Interviewer: The target is a predicted Fe-Mo cluster-binding protein of the NifX family, from Eubacteriales.

Its sequence is: MDDGFKIAVASSDGVVINKHFGKSRVFRIYSVDEDERVHFEEVRHVTPVCEGGEHDEDRLDQNLQELSDCRYLLVARIGSEAYLRAEHYGIESYELPGLIDESIDRLIKFIKIQNLFTKKG

The starting nanobody, numbered sequentially along its chain, is: EVQLVESGGGLVQPGGSLRLSCTTSTSLSDYDMLGWYRQAPGKQRELVASIFGEVMIKYADSMKGRFTISRDNARNTVFLEMNNLTTEDTAVYYCNAIKLISDDDLDVYWGQGTQVTVSS

Here is the predicted structure of the unmutated complex.
């Protein structure tokens, strides 16, 4: 972990990751510093991609742009279009339902393994 | 010693399907990450799919929707189900297992590979 990064989490209760990306009204933002310490930063409010009668790419892009300072997005579910669009914004999304702190710990271990494996290449 | 043995490769027509298997000599739970990579002639080895633990799955973009990784802990086996194959999927497919040993070190294991050939 060279610089630290942010994680956006789709949670309705601040305890579990329980929301589909397109149905989320809030995202909880966590930061991970270079010592792998996790800090809660803020809650961000969005209009759900799938609400308002008209589902369009502009709403998807607006919500992803609101999260574009985050490197990772943890959700219970995410559709293929939203997944691929998030990667265009530099956001890696993962379906990791369950306790927020346990899911973040799993993500941190995964990132560590990826970084070590890539450095050997 | 840890051994990974792939099977299920072969010749298939475009549009066809194959199921690859990778049997490990030890429990799948001994590894942090399990996956499939492939290497076509003249190309670099590339990720096909990986599973971290039992739930966190990543696919290369071109494989999402067509390929499925899964694991059977009772048989120490990782699977790759491949559907709607095209000639571009022709490659040697390798099973991979990774264990984090410390904050700075990994054990990385590779199988010998199994050939998949998509040809009419």
């Amino acid at each position: 972990m060279d610089d630290g990064f942010k994680i956006a989490v789709a949670s309705s209760d601040g305890v579990v990751i329980n929301k589909h990306f397109g149905k989320s009204r809030v995202f909880r933002i966590y930061s991970v510093d270079e010592d792998e310490r996790v800090h809660f930063e803020e809650v961000r409010h969005v209009t759900p991609v799938c609400e308002g009668g008209e589902h369009d790419e502009d709403r998807l892009d607006q919500n992803l742009q609101e999260l574009s300072d985050c490197r990772y997005l943890l959700v219970a579910r995410i559709g293929s279009e939203a997944y691929l669009r998030a990667e265009h914004y530099g956001i890696e999304s993962y379906e990791l339902p369950g306790l927020i702190d346990e899911s973040i710990d799993r993500l941190i271990k995964f990132i560590k393994i990826q970084n070590l494996f890539t450095k050997k290449g | 010693e840890v051994q990974l043995v792939e099977s299920g490769g072969g010749l298939v027509q475009p549009g066809g399907s194959l199921r690859l298997s990778c049997t490990t000599s030890t429990s799948l739970s001994d590894y942090d990450m399990l996956g499939w990579y492939r290497q076509a002639p003249g190309k670099q080895r590339e990720l096909v799919a990986s599973i971290f633990g039992e739930v966190m799955i990543k696919y290369a973009d071109s494989m999402k929707g067509r390929f499925t990784i899964s694991r059977d802990n009772a048989r120490n086996t990782v699977f790759l189900e491949m559907n709607n194959l095209t000639t571009e999927d022709t490659a040697v497919y390798y099973c991979n297992a990774i264990k984090l040993i410390s904050d700075d070190d990994l054990d990385v294991y590779w199988g010998q590979g199994t050939q998949v050939t998509v040809s009419s």

Designer: Every structure and binding outcome here is computed, and none is measured.

Interviewer: Would K58A, in the binder's CDR2, help or hurt the interaction with the target?

Designer: Neither, really, in the prediction. K58 only grazes the target's E92, Y94 and Q114, and alanine makes no lasting contact. The lysine seems to contribute little in this setting, so the starting design remains the incumbent, our best so far.

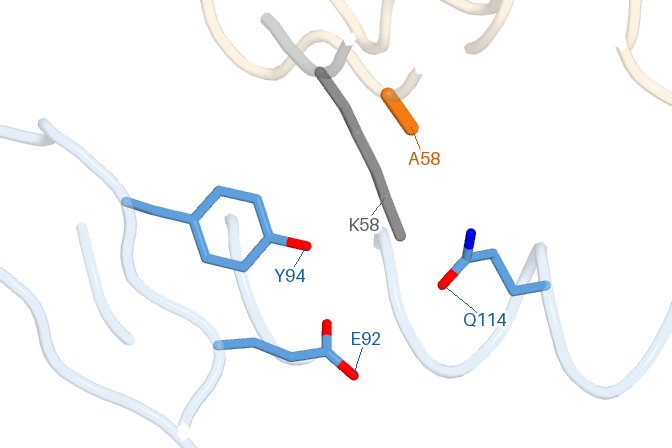
K58A beside target E92, Y94 and Q114, with the old side chain gray, the new one orange and target residues blue. In every panel, a dashed line is a polar contact in that particular model; the text counts only contacts that most of the models share.

Interviewer: If we make D32N in CDR1, do we lose affinity?

Designer: No, predicted affinity is kept. D32 rests against target K109 and I113 and forms a salt bridge with the lysine. Asparagine, similar in size but neutral, keeps only I113, while binder L100 and L106 lose touch with that isoleucine. The salt bridge looks dispensable, but with no gain the incumbent stays.

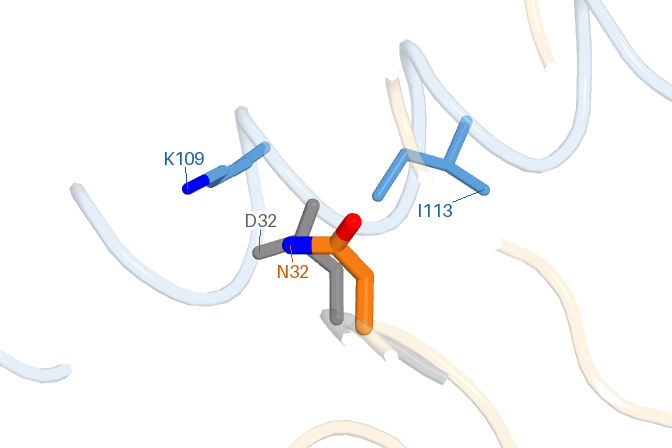
D32N with target K109 and I113.

Interviewer: Does M56L+L100E+D104Y favour or disfavour binding?

Designer: It favours binding, as modelled, and becomes the incumbent. In CDR2, L56 keeps methionine's contacts with target Y94, L96 and F110 and adds R106 and L107, so a branched side chain may fit this largely hydrophobic patch better. In CDR3, E100 keeps target I113 but gives up K109 and K112, and position 104 still just brushes target L116.

Elsewhere, binder K58 gains target F110 and binder K64 gains a backbone hydrogen bond with target S80, while binder D32 loses its salt bridge and M33 its contact with target I113. With three replacements together, none can take the credit alone.

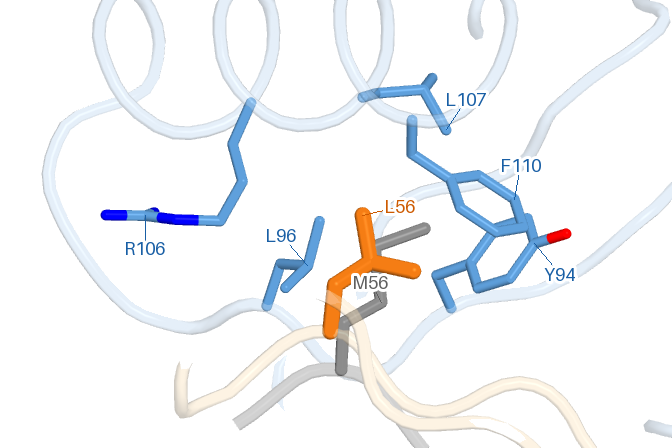
M56L among target Y94, L96, R106, L107 and F110.

Interviewer: Rate M33V as positive, negative or null for affinity.

Designer: Positive, most likely, going by the prediction. This CDR1 methionine touches only target F110, whereas valine meets both F110 and I113. A compact, branched side chain may sit more neatly against that helix. Binder K64 also trades its hydrogen bond with target S80 for one to the backbone of target I78. M33V is carried forward.

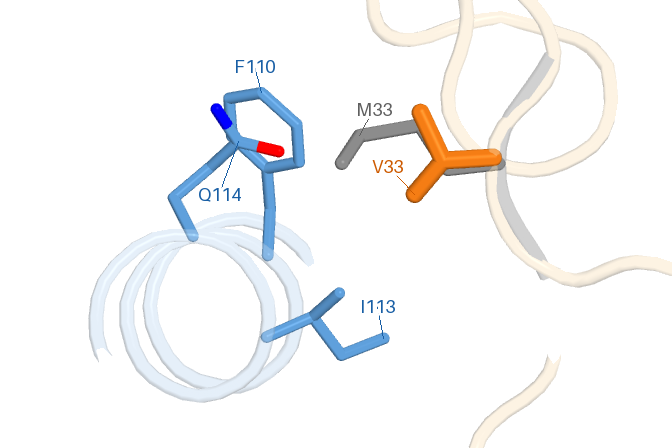
M33V with target F110, I113 and Q114.

Interviewer: Up, down or flat: how does I98R affect binding?

Designer: Flat, as computed. In CDR3, I98 lies against target F117. Arginine preserves that contact, plausibly through its long aliphatic stem, and adds a hydrogen bond to target Q114. The cost of partly burying a charge may cancel the new bond. The incumbent keeps I98.

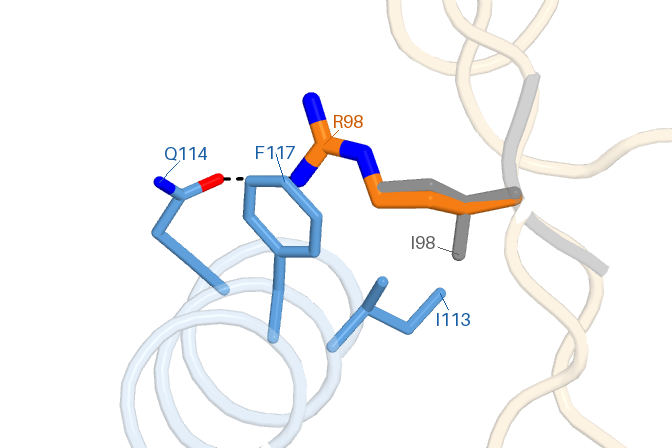
I98R with target I113, Q114 and F117.

Interviewer: Would D103V strengthen how the binder grips the target?

Designer: No, predicted binding stays roughly where it is. In this incumbent, D103 in CDR3 merely skims target K112 and L116, and valine skims only L116. Binder V33 also slips off target I113. Neither side chain at 103 appears to do much, and the replacement is not kept.

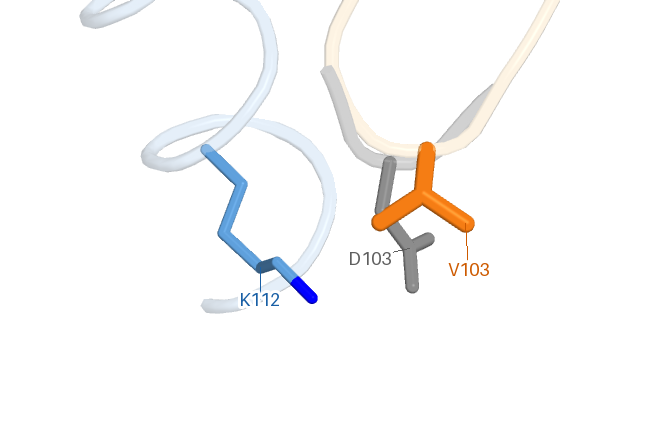
D103V near target K112.

Interviewer: Would N96M+Y104V+D107Q, all in CDR3, help or hurt?

Designer: Hurt, and badly, the prediction says. N96, Y104 and D107 have only glancing contacts with target F117, L116 and K120, respectively. V104 still grazes L116, but M96 and Q107 hold nothing steadily. The clearer losses are in other loops: binder V33 leaves target F110 and I113, and binder L56 leaves target R106. Perhaps the replacements change how the nanobody sits, though I can't single one out. The incumbent stands.

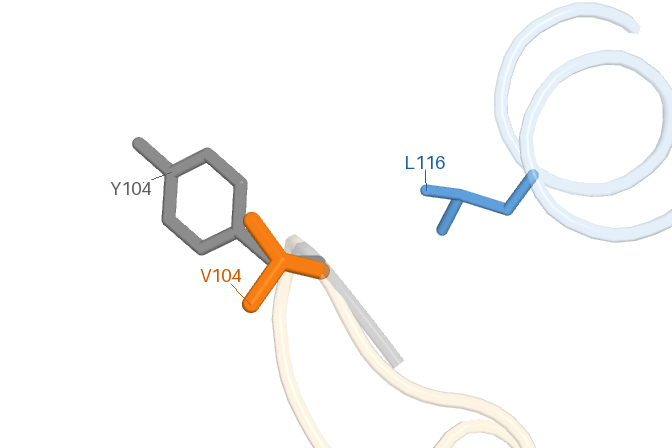
Y104V near target L116.

Interviewer: If we make D32Y, do we lose affinity?

Designer: Yes, predicted affinity falls steeply. D32 lies against target I113, but the tyrosine candidate cannot be placed reliably on the target, so there are no new contacts to interpret. Since asparagine is tolerated here in the starting design, bulk is a likelier problem than lost charge. D32 stays.

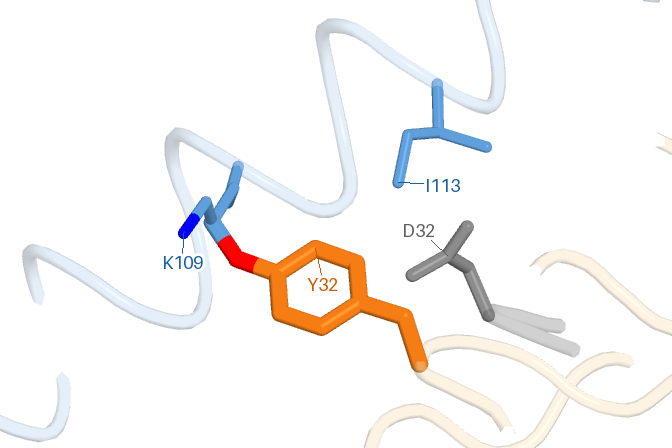
D32Y with target K109 and I113.

Interviewer: Comment on whether L106V favours or disfavours binding.

Designer: It favours binding in the model, and this candidate is the new incumbent. L106 in CDR3 touches target I113, L116 and F117 and makes a backbone hydrogen bond to target K120. Valine retains only L116 and the hydrogen bond, and binder V33 loses target I113. The contacts don't explain the gain. Valine's preference for an extended backbone might steady the loop, but that is conjecture.

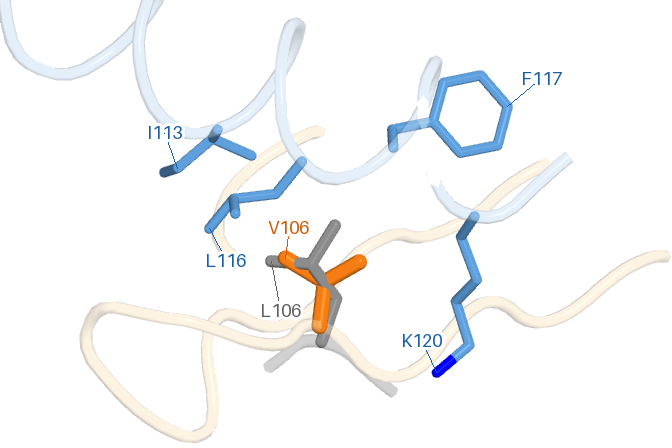
L106V with target I113, L116, F117 and K120.

Interviewer: How do you rate L56Y+E100M+D103Q for affinity: positive, negative or null?

Designer: Negative, most likely, and by a wide predicted margin. L56 nestles among target Y94, L96, R106, L107 and F110, whereas tyrosine finds no stable contact. D103, which in this incumbent forms a salt bridge with target K112, becomes a glutamine that only brushes K112 and L116. Binder V55 loses target R106, and binder K64 its bond to target I78.

There are gains too: M100 adds target K109 and K112, binder D32 pairs with K109, and binder V33 and I98 reach target I113. I suspect these cannot offset a tyrosine too large for the leucine's site, though that replacement isn't isolated. The incumbent is unchanged.

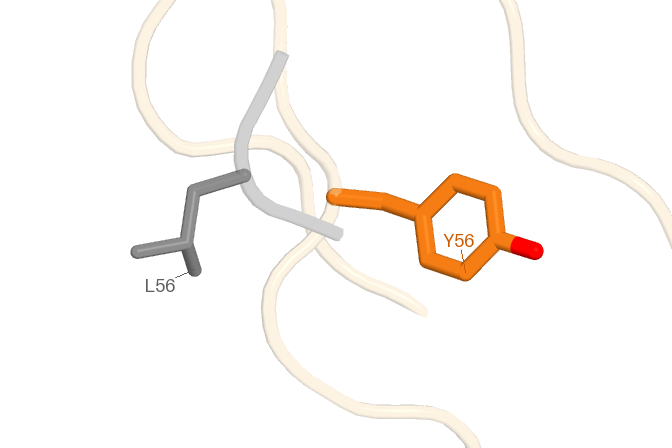
L56Y, with the old binder laid onto the new pose and no target residue near enough to draw.

Interviewer: Does D103Y send binding up or down, or leave it flat?

Designer: Flat, by prediction. The salt bridge with target K112 gives way to tyrosine lying against that lysine and hydrogen bonding to target E36. That may be an even trade, or, given the valine result, this position may simply matter little. The incumbent keeps D103.

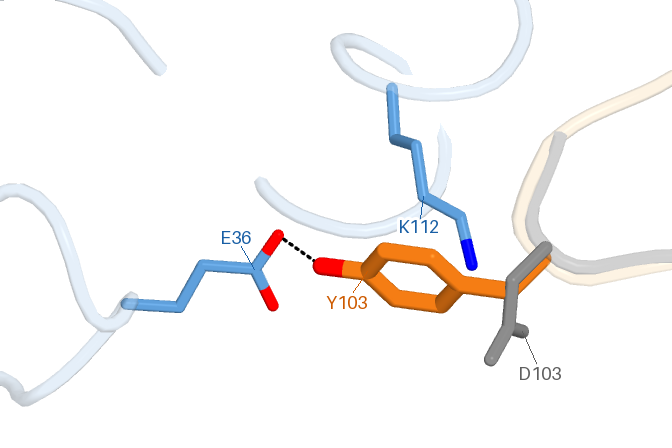
D103Y with target E36 and K112.

Interviewer: Would V106P strengthen the grip?

Designer: No, it is predicted to weaken the grip severely. V106 touches target L116 and bonds through its backbone to target K120, while the proline candidate has no trustworthy bound arrangement. Leucine and valine both support that bond. Proline lacks an amide hydrogen and restricts the backbone, so it may disrupt the bond or the loop's shape. V106 stays.

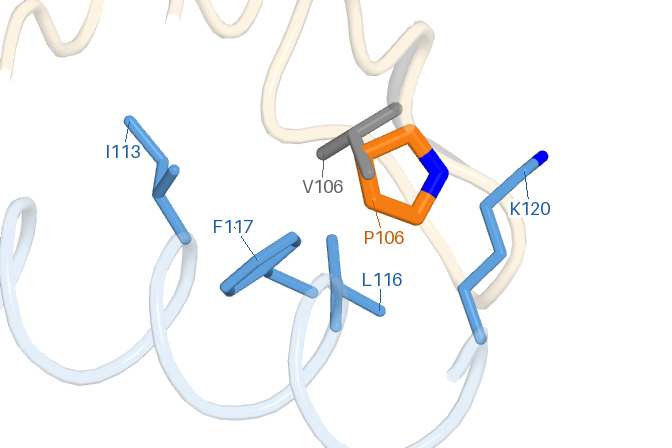
V106P laid onto the earlier design's pose, with target I113, L116, F117 and K120.

Interviewer: Would E100G help or hurt the interaction?

Designer: Hurt, according to the model. E100 leans on target I113, and glycine, having no side chain, loses that contact. Binder F52 loses I113 as well. The glutamate's carbon stem may be useful packing, and glycine may also loosen CDR3. The incumbent keeps E100.

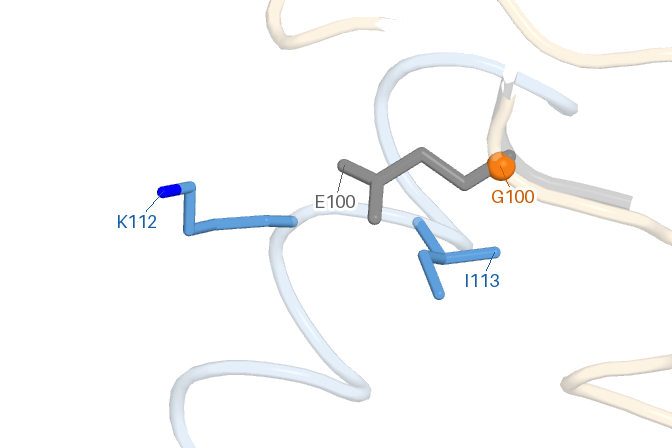
E100G with target K112 and I113.

Interviewer: If we make I98L+E100D+D103T, do we lose affinity?

Designer: Yes, computed affinity drops a long way. In the incumbent, I98 meets target F117, E100 meets target I113, and D103 pairs with target K112. The candidate's placement is too uncertain for contacts to explain the drop. Position 103 accepts other residues, which casts some suspicion on the altered branching at 98 or the shorter reach at 100, but the combination could be responsible. None is kept.

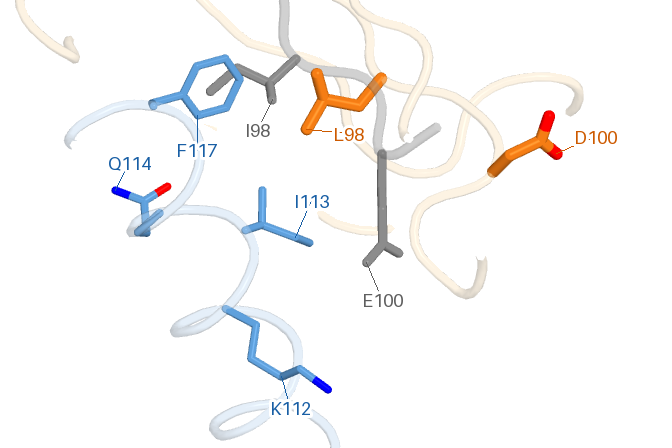
I98L+E100D with target K112, I113, Q114 and F117.

Interviewer: Does K58H+E100L+D105Q favour or disfavour binding?

Designer: It strongly disfavours binding, as predicted. K58 now forms a salt bridge with target E92 and lies against Y94 and F110, of which histidine keeps only Y94. In CDR3, D105 pairs with target K120, whereas glutamine just grazes L116. L100 keeps the contact with target I113, which binder V33 and I98 also gain.

Losing both charge pairs is a plausible cause, though neither loss is isolated. The neutral K58A result need not conflict, because that lysine is hardly engaged in the starting design. The incumbent holds.

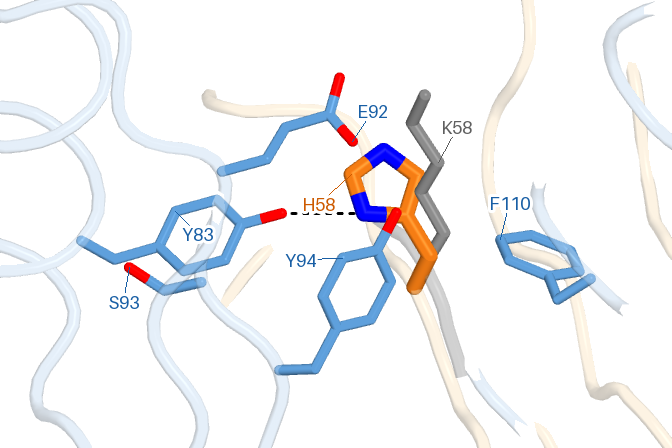
K58H with target Y83, E92, S93, Y94 and F110.

Interviewer: Rate F52W as positive, negative or null.

Designer: Negative, most likely, with a large predicted loss. F52 in CDR2 spans R106, K109, F110 and I113 on the target helix. Tryptophan keeps all but I113, and nearby binder V55 loses target R106. That modest change in contacts only partly explains the result, but the larger ring may disturb a close fit. F52 stays.

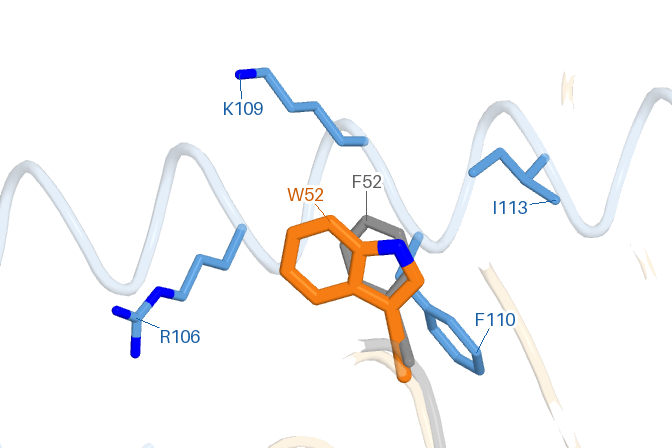
F52W against target R106, K109, F110 and I113.

Interviewer: Up, down or flat: how does D32Y affect binding now that the incumbent carries V106?

Designer: Down, and sharply, in the prediction. D32 touches target I113, and tyrosine adds K109. Binder E100 also gains a salt bridge with K109, and binder K64 a contact with target S80. However, binder V33 and K58 both lose target F110, and binder L56 loses target R106. The ring seems to win local contact at the expense of packing elsewhere, so the incumbent is retained.

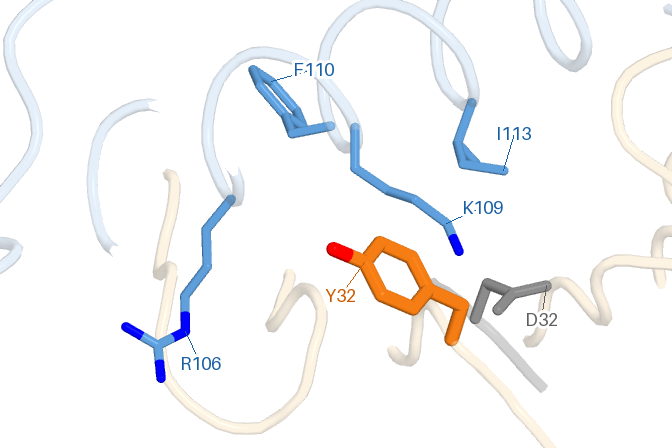
D32Y with target R106, K109, F110 and I113.

Interviewer: Which design comes out best overall?

Designer: The one carrying M33V+M56L+L100E+D104Y+L106V. It is predicted to bind far better than the start, with a confidently modelled interface.

Its sequence is: EVQLVESGGGLVQPGGSLRLSCTTSTSLSDYDVLGWYRQAPGKQRELVASIFGEVLIKYADSMKGRFTISRDNARNTVFLEMNNLTTEDTAVYYCNAIKEISDYDVDVYWGQGTQVTVSS

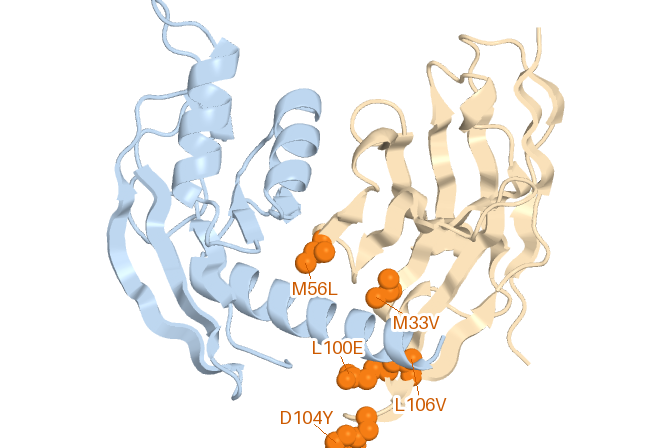
The final complex, with the target pale blue, the binder pale orange and side chains that differ from the start as orange spheres.

Interviewer: What does this target want from a binder?

Designer: The predictions favour closely fitted, mostly hydrophobic cover along the target helix from R106 to F117. Around target F110, that means valine at binder position 33, phenylalanine at 52 and leucine at 56, which also reaches target Y94 and L96. Binder Y37, I98, V108 and W110 gather around target F117. Target I113 suits a small residue at binder 32 and a side chain long enough to reach it at 100. At binder 106, valine is preferred, touching target L116 while its backbone bonds to K120.

Around that core, the favoured design pairs binder K58, K64 and D105 with target E92, E95 and K120, respectively, although the value of each pair is unproven. The charges at binder 32 and 103 appear optional. The predictions argue against tyrosine at binder 32, tryptophan at 52, glycine at 100, proline at 106 and, less certainly, tyrosine at 56. They reward side chains that fit without displacing their neighbours more than those that simply add contacts.